# Reading a minibinder's interface with an SRPBCC protein

The target is an SRPBCC domain-containing protein from a bacterium of the candidate division Zixibacteria, and the sequence used here may represent a single domain of it. The binding site is a mostly helical surface, bordered by loops and a little β-strand, where aromatic, aliphatic and charged side chains lie close together.

Target sequence: MVVPKKFDWSQFTLNIAIKAAPSKVYKAWTDSKEICKWFAYDAEVEPKKGGKFSLTDIYGNSFDMQMLGARKDSRIHFTFGMNDEQVEVKLKKSGRYTVCELHQFNMKTSPNHKWDTHMEQRAGWTFFLTNLKAWLEHGIDLRSHDDKWGYADNFVNS

Starting binder sequence: MREFSPEKRRKARKVYREFARENIDIEEILANPRGREALERYVRNHVMADLVDTGKVKKIYGKRR

A model of the two together, with the target as the first chain:
């Protein structure tokens, strides 16, 4: 008899292909002005071990995280969320595209964390990786649209 | 219960197959209100990613200021 394996709720990986050079994708993550085009309202980013990764959202909430490492044009690693949670972003050139791989790990797995952390963070990163792609490929910031239209019933993007 | 559009239903099935391969219990997620909401956003964001990938996002978002 085969016992079903438990899913590892402590981590997930997302991939998105972006038609931009690795250097442009890297800059979008690590330049304080560029990250504000798709992810933050205000930011201070120092892409080196021990550097700042501080973001302010449009509501004025500050999130003071830390850069754990960075390798130009290929890797960004930072703390994210609560306590020991981390995100590692790897960039790999594939023809005219950069494959941006995001791995979030060390999430708590107690009962409500399946929804409040894993699923919420997976959904959130899917949106923001999509916004990164929209910004770099088309100059469009999906955040600039009212949530009313972006998630409304019977609209194309809902 | 709200019914997904044809496009959202297609993406939901893809997400469900991905989760099944990873042994995620979809029914457990759907039974929890916060889990259901997060899953619906996840599916919706996949649809948005397709619009970006195909360039259709410009037709929709480029018309509005």
């Amino acid at each position: 008899m085969v016992v079903p394996k438990k899913f590892d709720w402590s981590q997930f990986t997302l991939n998105i292909a972006i038609k931009a050079a690795p250097s442009k994708v890297y800059k979008a993550w690590t330049d304080s002005k560029e990250i504000c085009k798709w992810f933050a309202y205000d930011a201070e980013v120092e892409p080196k071990k021990g550097g700042k990764f501080s973001l302010t959202d449009i509501y004025g909430n500050s999130f003071d995280m830390q850069m754990l490492g960075a390798r130009k044009d290929s890797r960004i690693h930072f703390t994210f969320g609560m306590n020991d949670e981390q995100v590692e972003v790897k960039l790999k050139k594939s023809g005219r595209y950069t494959v941006c791989e995001l791995h979030q790990f060390n999430m708590k797995t107690s009962p409500n964390h399946k929804w409040d952390t894993h699923m919420e963070q997976r959904a959130g990163w899917t949106f923001f990786l999509t916004n990164l792609k929209a910004w770099l490929e088309h100059g469009i910031d999906l955040r600039s649209h009212d949530d009313k239209w972006g998630y409304a019933d019977n609209f194309v993007n809902s | 219960m709200r019914e997904f559009s044809p496009e959202k239903r297609r993406k939901a099935r893809k997400v469900y197959r991905e989760f099944a391969r990873e042994n995620i219990d979809i029914e457990e997620i759907l039974a929890n209100p916060r889990g259901r909401e997060a899953l619906e956003r996840y599916v919706r964001n996949h649809v948005m990613a397709d619009l970006v990938d195909t360039g259709k996002v410009k037709k929709i978002y480029g018309k509005r200021r």

The binder has 65 residues and four helices, with helix 3 running across the site. Nothing here is measured: every structure is computed, and every binding outcome is a prediction.

Each trial makes one or two substitutions in the template, meaning the best binder so far, and is compared with it. Residues numbered above 65 always belong to the target, and lower-numbered target residues are identified as such.

## Helix 3 and its neighbours

Trial 1 changes Gly35 to Tyr, near the start of helix 3. Seemingly, this variant's predicted affinity for the target is much lower than the template's. Gly35 only grazes the target's Trp115, and with tyrosine there the binder can no longer be placed reliably on the target. A likely reading is that the helix passes too close to leave room for a ring. Glycine stays.

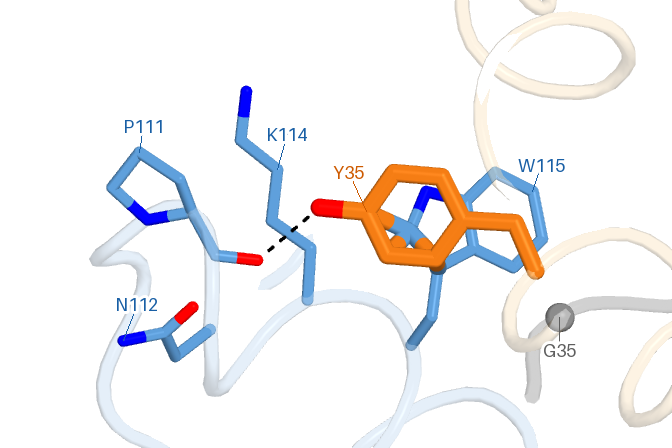
Gly35 to Tyr beside the target's Asn112, Lys114 and Trp115, with the old side chain in gray, the new one in orange and target residues in blue. These views use one predicted model apiece and draw its polar contacts as dashes; the description keeps to bonds found in a majority of the models.

Trial 2 changes Ala38 to Lys, one turn further along. The predicted annotation is affinity-reducing. Ala38 rests against Met119 and Glu120, whereas the lysine variant has no dependable docked structure. A positive charge beside a glutamate looks attractive on paper, but the long side chain probably does not fit where a methyl group does. The template is unchanged.

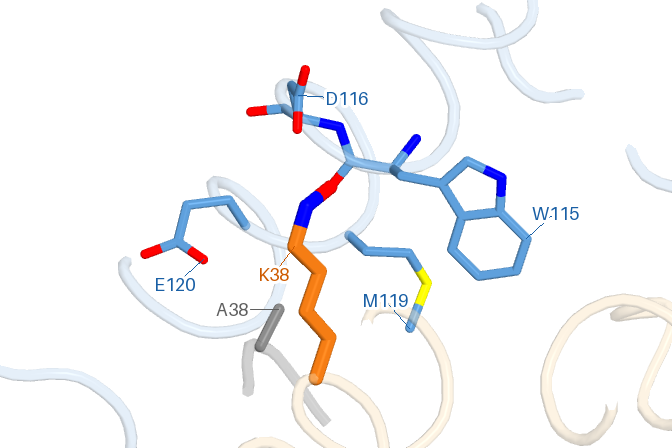
Ala38 to Lys, with the target's Trp115, Asp116, Met119 and Glu120.

Trial 3 combines Ile29 to Val in helix 2 with Met48 to Leu in helix 3. Under this pair, the interface is predicted to become stronger. Valine keeps isoleucine's contacts with the target's Trp9 and Trp115. Leucine keeps methionine's contacts with Thr130 and Leu142 and also reaches Phe127, although the binder's Val52 slips away from Thr130. A branched, less flexible side chain plausibly suits this nonpolar patch, but neither substitution is tested alone. Both enter the template.

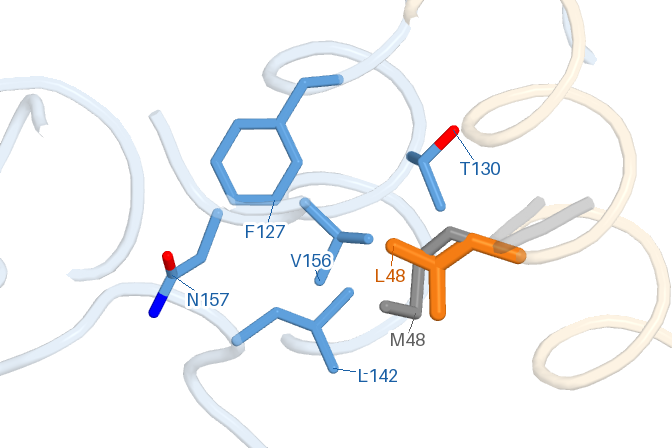
Met48 to Leu among the target's Phe127, Thr130 and Leu142.

Trial 4 pairs Arg34 to Lys with Asp53 to Ile, at opposite ends of helix 3. The way I read the prediction, this is a large loss for binding. Lysine preserves the salt bridge to Asp116 and adds contact with Trp115. Isoleucine cannot reproduce aspartate's salt bridge to Lys133 and hardly reaches that residue. The missing charge pair is the likelier cause, and neither substitution is kept.

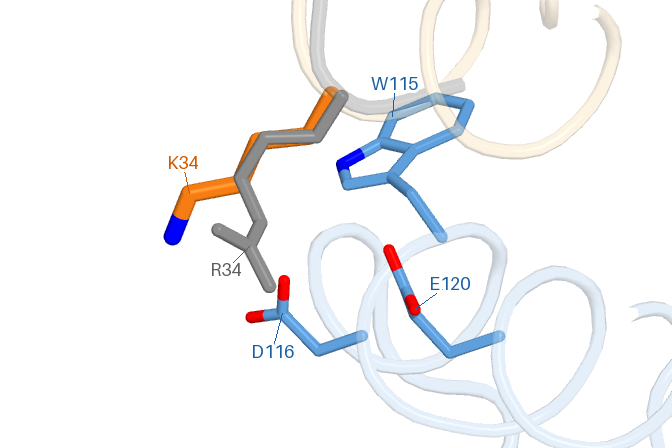
Arg34 to Lys near the target's Trp115, Asp116 and Glu120.

Trial 5 makes Asn45 to Tyr in the middle of helix 3 and Lys58 to Val in helix 4. With these, the binder's predicted affinity rises. Asn45 hydrogen-bonds to the backbone of Ala123 and touches Thr126 and Phe127. Tyrosine gives up that bond but lies against all three residues, offering a broad ring to a largely nonpolar surface. Valine retains lysine's contacts with His138 and Ile140, and the binder's Tyr61 gains His145. Either substitution could contribute, and both are carried forward.

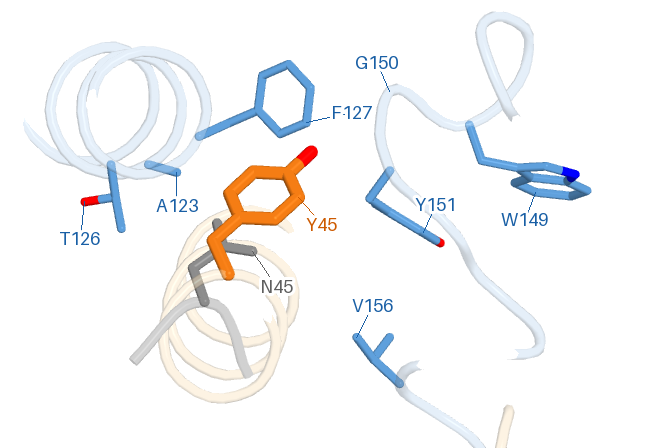
Asn45 to Tyr, with the target's Ala123, Thr126, Phe127, Trp149 and Tyr151.

## The edges of the interface

Trial 6 changes Glu28 to Phe in helix 2 and Arg64 to Lys in the tail. The variant's computed affinity appears far lower than the template's. Glu28 forms a salt bridge with Lys114 while leaning on Trp115. Phenylalanine touches both but offers the lysine no countercharge. Position 64 loses only a glancing contact with His145, so suspicion falls mainly on position 28. The pair is dropped.

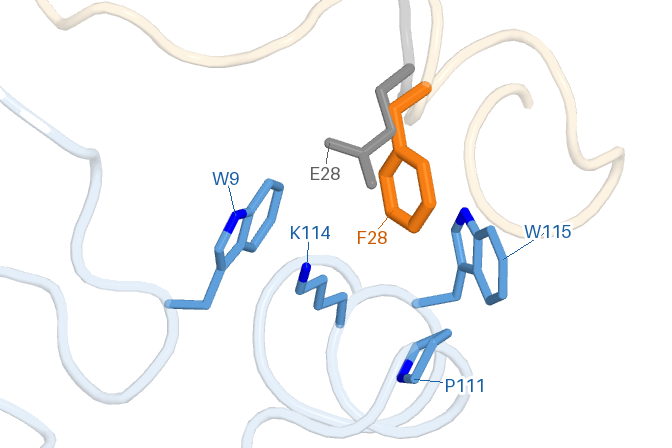
Glu28 to Phe beside the target's Trp9, Lys114 and Trp115.

Trial 7 changes Arg44 to Val in helix 3. The annotation, as modelled, is affinity-reducing. Arginine brushes Asp153 and Asn157, while valine makes no lasting contact with the target. Such faint contacts explain little, though attraction to Asp153 may count, as may valine's poorer tendency to form a helix. Arginine stays.

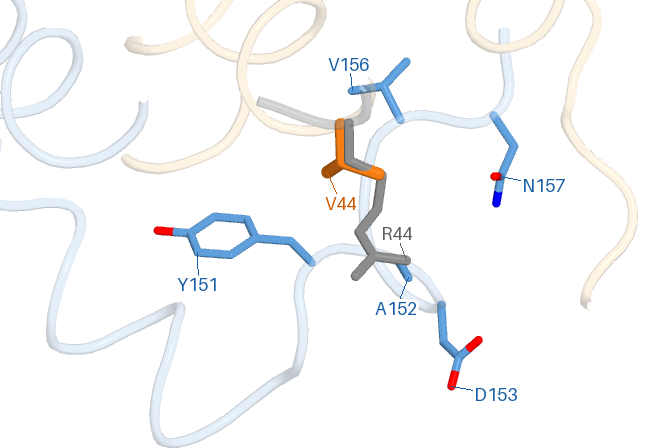
Arg44 to Val near the target's Tyr151, Asp153 and Asn157.

Trial 8 combines Arg2 to Met, at the binder's N-terminus, with Val57 to Thr in helix 4. Under these substitutions, the interface is expected to become much weaker. Position 2 has no persistent target contact either way. Val57 sits against His138, whereas threonine only skims Ile140, and the binder shifts on the target. Tyr45 picks up Val156, but Tyr61 loses His145, Ile60 loses Phe155, and Asp53 comes close to the like-charged Glu137. Swapping a methyl for a hydroxyl may loosen this end of the binder. Neither change is kept.

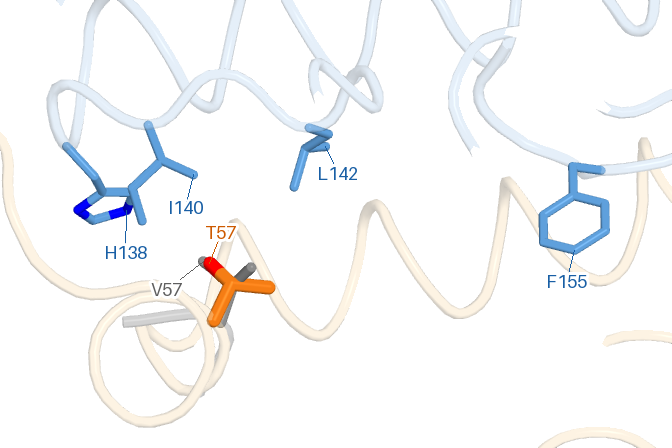
Val57 to Thr, with the target's His138, Ile140, Leu142 and Phe155.

## Around the middle of the site

Trial 9 changes Ala49 to Leu in helix 3. As I see the prediction, this is a gain for binding. Alanine touches only Thr130. Leucine keeps that contact and extends to the target's Ile16, on a β-strand, and the binder's His46 now meets Thr126. Some contacts fade, including Val58 with Ile140 and Ile60 with Phe155. Position 49 apparently has room to spare, with a hydrophobic partner at the far side. Leu49 joins the template.

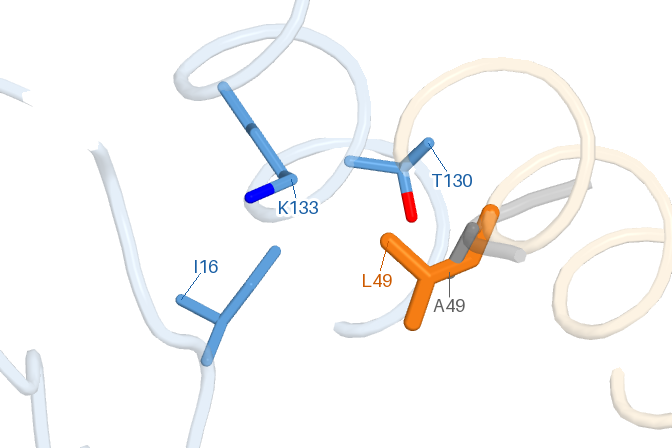
Ala49 to Leu, with the target's Ile16, Thr130 and Lys133.

Trial 10 pairs Tyr45 to Leu with Asp53 to Arg. With this pair, predicted affinity falls steeply. Leucine still touches Ala123, Thr126 and Phe127, but misses Trp149, which tyrosine reaches in the current template. Arginine abolishes the salt bridge to Lys133 and brings a like charge near it. The binder's Val29, Ala38 and Tyr42 also lose contacts. Either substitution could be responsible, though this again pairs the loss of Asp53 with a poor result. The template stands.

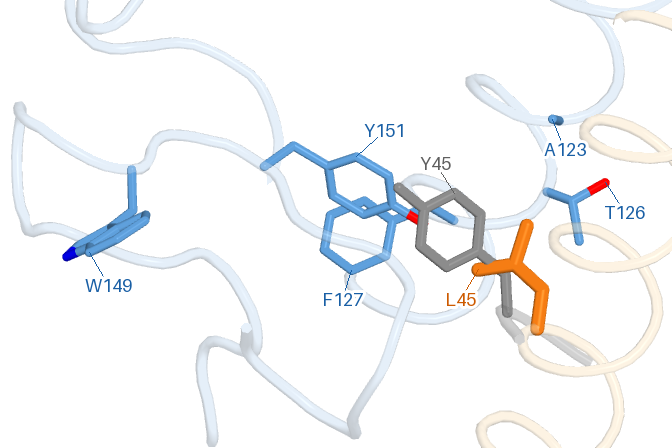
Tyr45 to Leu among the target's Ala123, Thr126, Phe127, Trp149 and Tyr151.

Trial 11 makes Val29 to Met and Leu51 to Phe. The variant seems to have lower predicted affinity than the template. Methionine trades valine's contact with the target's Trp9 for Trp115 and Met119, while the binder's Leu39 loses Met119. Leu51 lies against Trp149, but phenylalanine finds no stable partner, and Leu48 loses Trp149 too. Larger hydrophobic residues appear to disturb the existing fit here, and both are left behind.

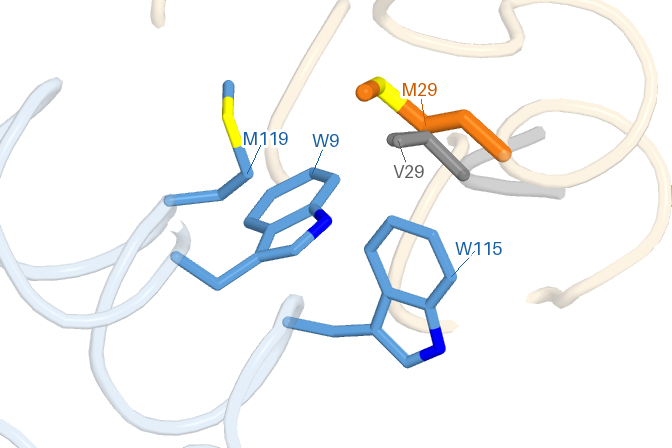
Val29 to Met near the target's Trp9, Trp115 and Met119.

Trial 12 combines Ala38 to Glu with Leu48 to Gln. The computed annotation is strongly affinity-reducing. The template has Ala38 against Met119 and Glu120, and Leu48 among Phe127, Thr130, Leu142 and Trp149. The variant yields no trustworthy arrangement on the target, so the explanation rests on chemistry. Glutamate adds bulk and a like charge beside Glu120, and glutamine puts a polar amide into a greasy patch. Lysine also fares poorly at position 38, which suggests a size limit there. Neither substitution is adopted.

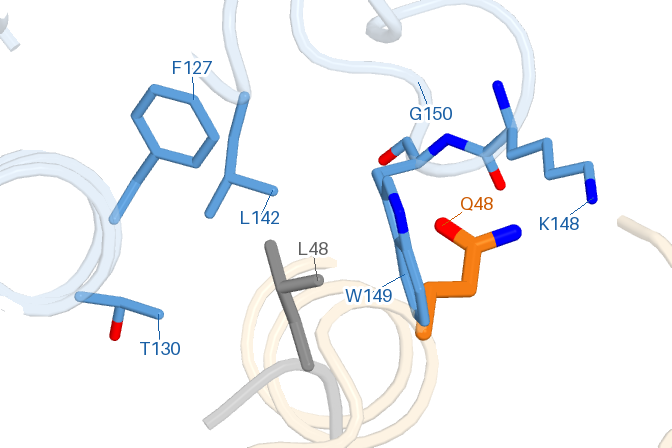
Leu48 to Gln, with the variant overlaid on the template's pose beside the target's Phe127, Thr130, Leu142 and Trp149.

## Helix 4 and the adjoining turns of helix 3

Trial 13 changes Tyr61 to Asn in helix 4. Under this substitution, the modelled interface becomes much weaker. Tyrosine lies against Ile140, Leu142, His145 and Lys148 and hydrogen-bonds to Trp149. The shorter asparagine holds none of these contacts. Leu48 and Leu51 also lose Trp149, and Val57 loses His138, so the ring seems to brace this whole end of the interface. Tyr61 stays.

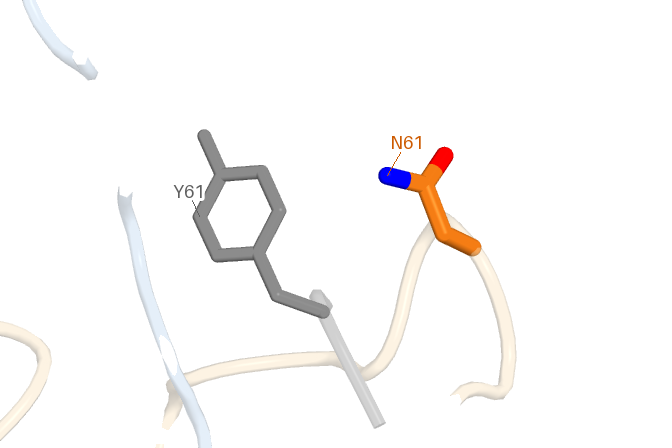
Tyr61 to Asn, with the previous binder overlaid on the new pose and no target residue near enough to draw.

Trial 14 makes His46 to Ala and Leu49 to Ala. To my eye, the prediction is a major loss for binding. Position 46 is left scarcely touching Thr126, and position 49 keeps Thr130 but no longer reaches the target's Ile16. Leu48 and Leu51 lose Trp149 as well. Undoing the substitution from trial 9 probably explains part of the drop, while histidine's share is unknown. The template keeps His46 and Leu49.

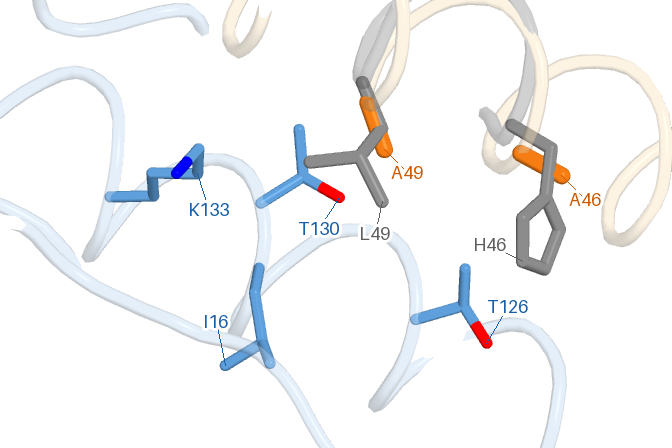
Leu49 to Ala and His46 to Ala, with the target's Ile16, Thr126, Thr130 and Lys133.

## The binder's N-terminal side

Trial 15 changes Glu22 to Leu in helix 1. With it, the binder's predicted affinity rises. In the current template, glutamate makes only fleeting contact with the target's Phe7 and Arg122. Leucine settles against that Phe7, and the binder's Phe19 gains Arg122, although Arg34 and His46 lose some packing. An aromatic ring is plausibly better served by a hydrocarbon neighbour than by a carboxylate that forms no salt bridge. Leu22 enters the template.

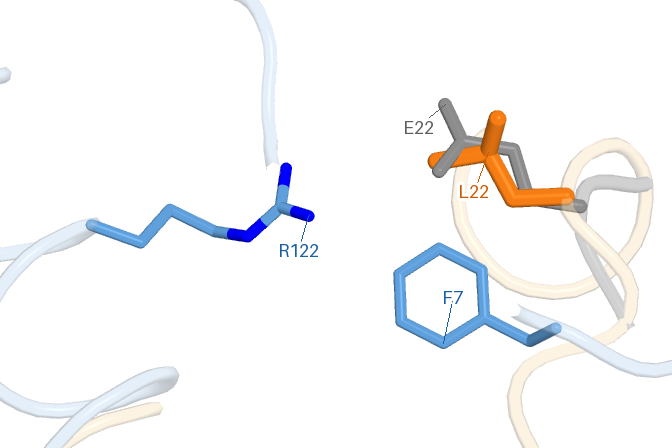
Glu22 to Leu beside the target's Phe7 and Arg122.

Trial 16 pairs Ser5 to Thr with Arg34 to Lys. This variant's predicted affinity is apparently about the same as the template's. Position 5 makes no sustained target contact with either residue, and lysine maintains the salt bridge to Asp116. New contacts from Tyr45 to Gly150 and from Val47 to Trp149 bring no evident benefit. Lysine's tolerance here strengthens the case against Asp53 to Ile in trial 4. The template is unchanged.

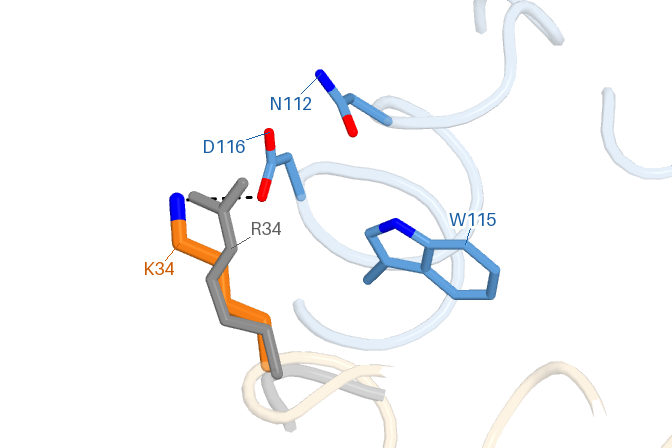
Arg34 to Lys, with the target's Asn112, Trp115 and Asp116.

Trial 17 changes Arg2 to Glu. Its predicted annotation is affinity-neutral. Neither side chain engages the target steadily, which probably explains why even a charge reversal matters so little. This also points toward Val57 to Thr as the trouble in trial 8, although methionine at position 2 is never tested alone. Arg2 remains.

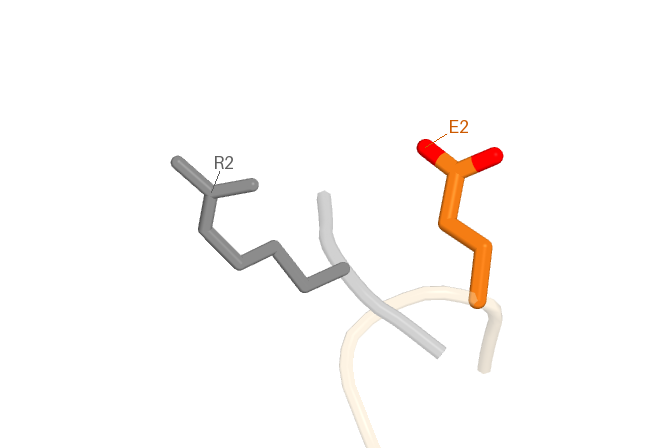
Arg2 to Glu, with the previous binder overlaid on the new pose and no target residue within drawing range.

Trial 18 changes Glu28 to Tyr. Under this substitution, the interface is predicted to become far weaker. Tyrosine touches the target's Trp9, Lys114 and Trp115 and hydrogen-bonds to Lys114, but the salt bridge is gone. Elsewhere, Leu39 loses Met119, and Arg44 and Leu51 lose Trp149. Together with trial 6, this suggests that extra aromatic contact cannot replace the negative charge. Glu28 stays.

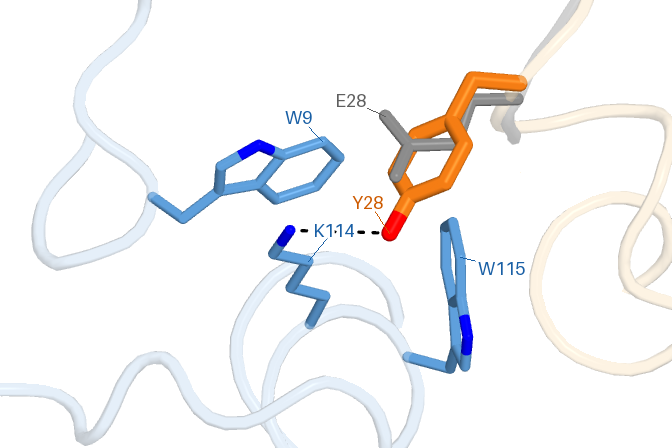
Glu28 to Tyr beside the target's Trp9, Lys114 and Trp115.

## What this target wants from a binder

The best design is the template from trial 15, which carries Glu22 to Leu, Ile29 to Val, Asn45 to Tyr, Met48 to Leu, Ala49 to Leu and Lys58 to Val. It is predicted to bind far better than the starting design, and its interface is modelled with confidence.

Final binder sequence: MREFSPEKRRKARKVYREFARLNIDIEEVLANPRGREALERYVRYHVLLDLVDTGKVVKIYGKRR

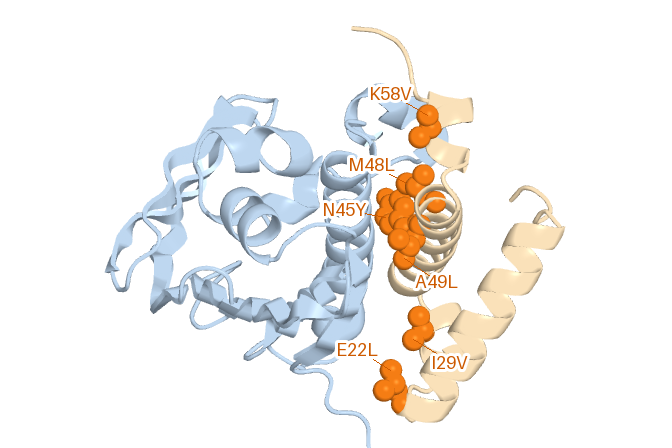
The final complex, with the target in pale blue, the binder in pale orange and side chains that differ from the start as orange spheres.

The predictions favor a hydrophobic middle on helix 3. Tyr45 spans Ala123, Phe127 and Trp149 and hydrogen-bonds to the backbone of Gly150 and Tyr151, with Leu48 and Leu51 also meeting Trp149. Leu49 reaches the target's Ile16, and Leu22 on helix 1 covers the target's Phe7. On helix 4, the preferred arrangement is the ring of Tyr61 against Ile140, Leu142 and Trp149, with valines at 57 and 58 beside His138. Single substitutions support Leu22, Leu49 and Tyr61 directly, while the evidence for positions 29, 45, 48, 51, 57 and 58 comes from pairs.

Around these contacts, the predictions favor matched charges: Glu28 for Lys114, Asp53 for Lys133, and arginine or lysine at 34 for Asp116. Arg44 is also preferred to valine, while positions 2 and 5 appear to matter little. They disfavor bulk at Gly35 and Ala38, polar replacements for the hydrophobic anchors, and trading a salt bridge for a larger nonpolar surface.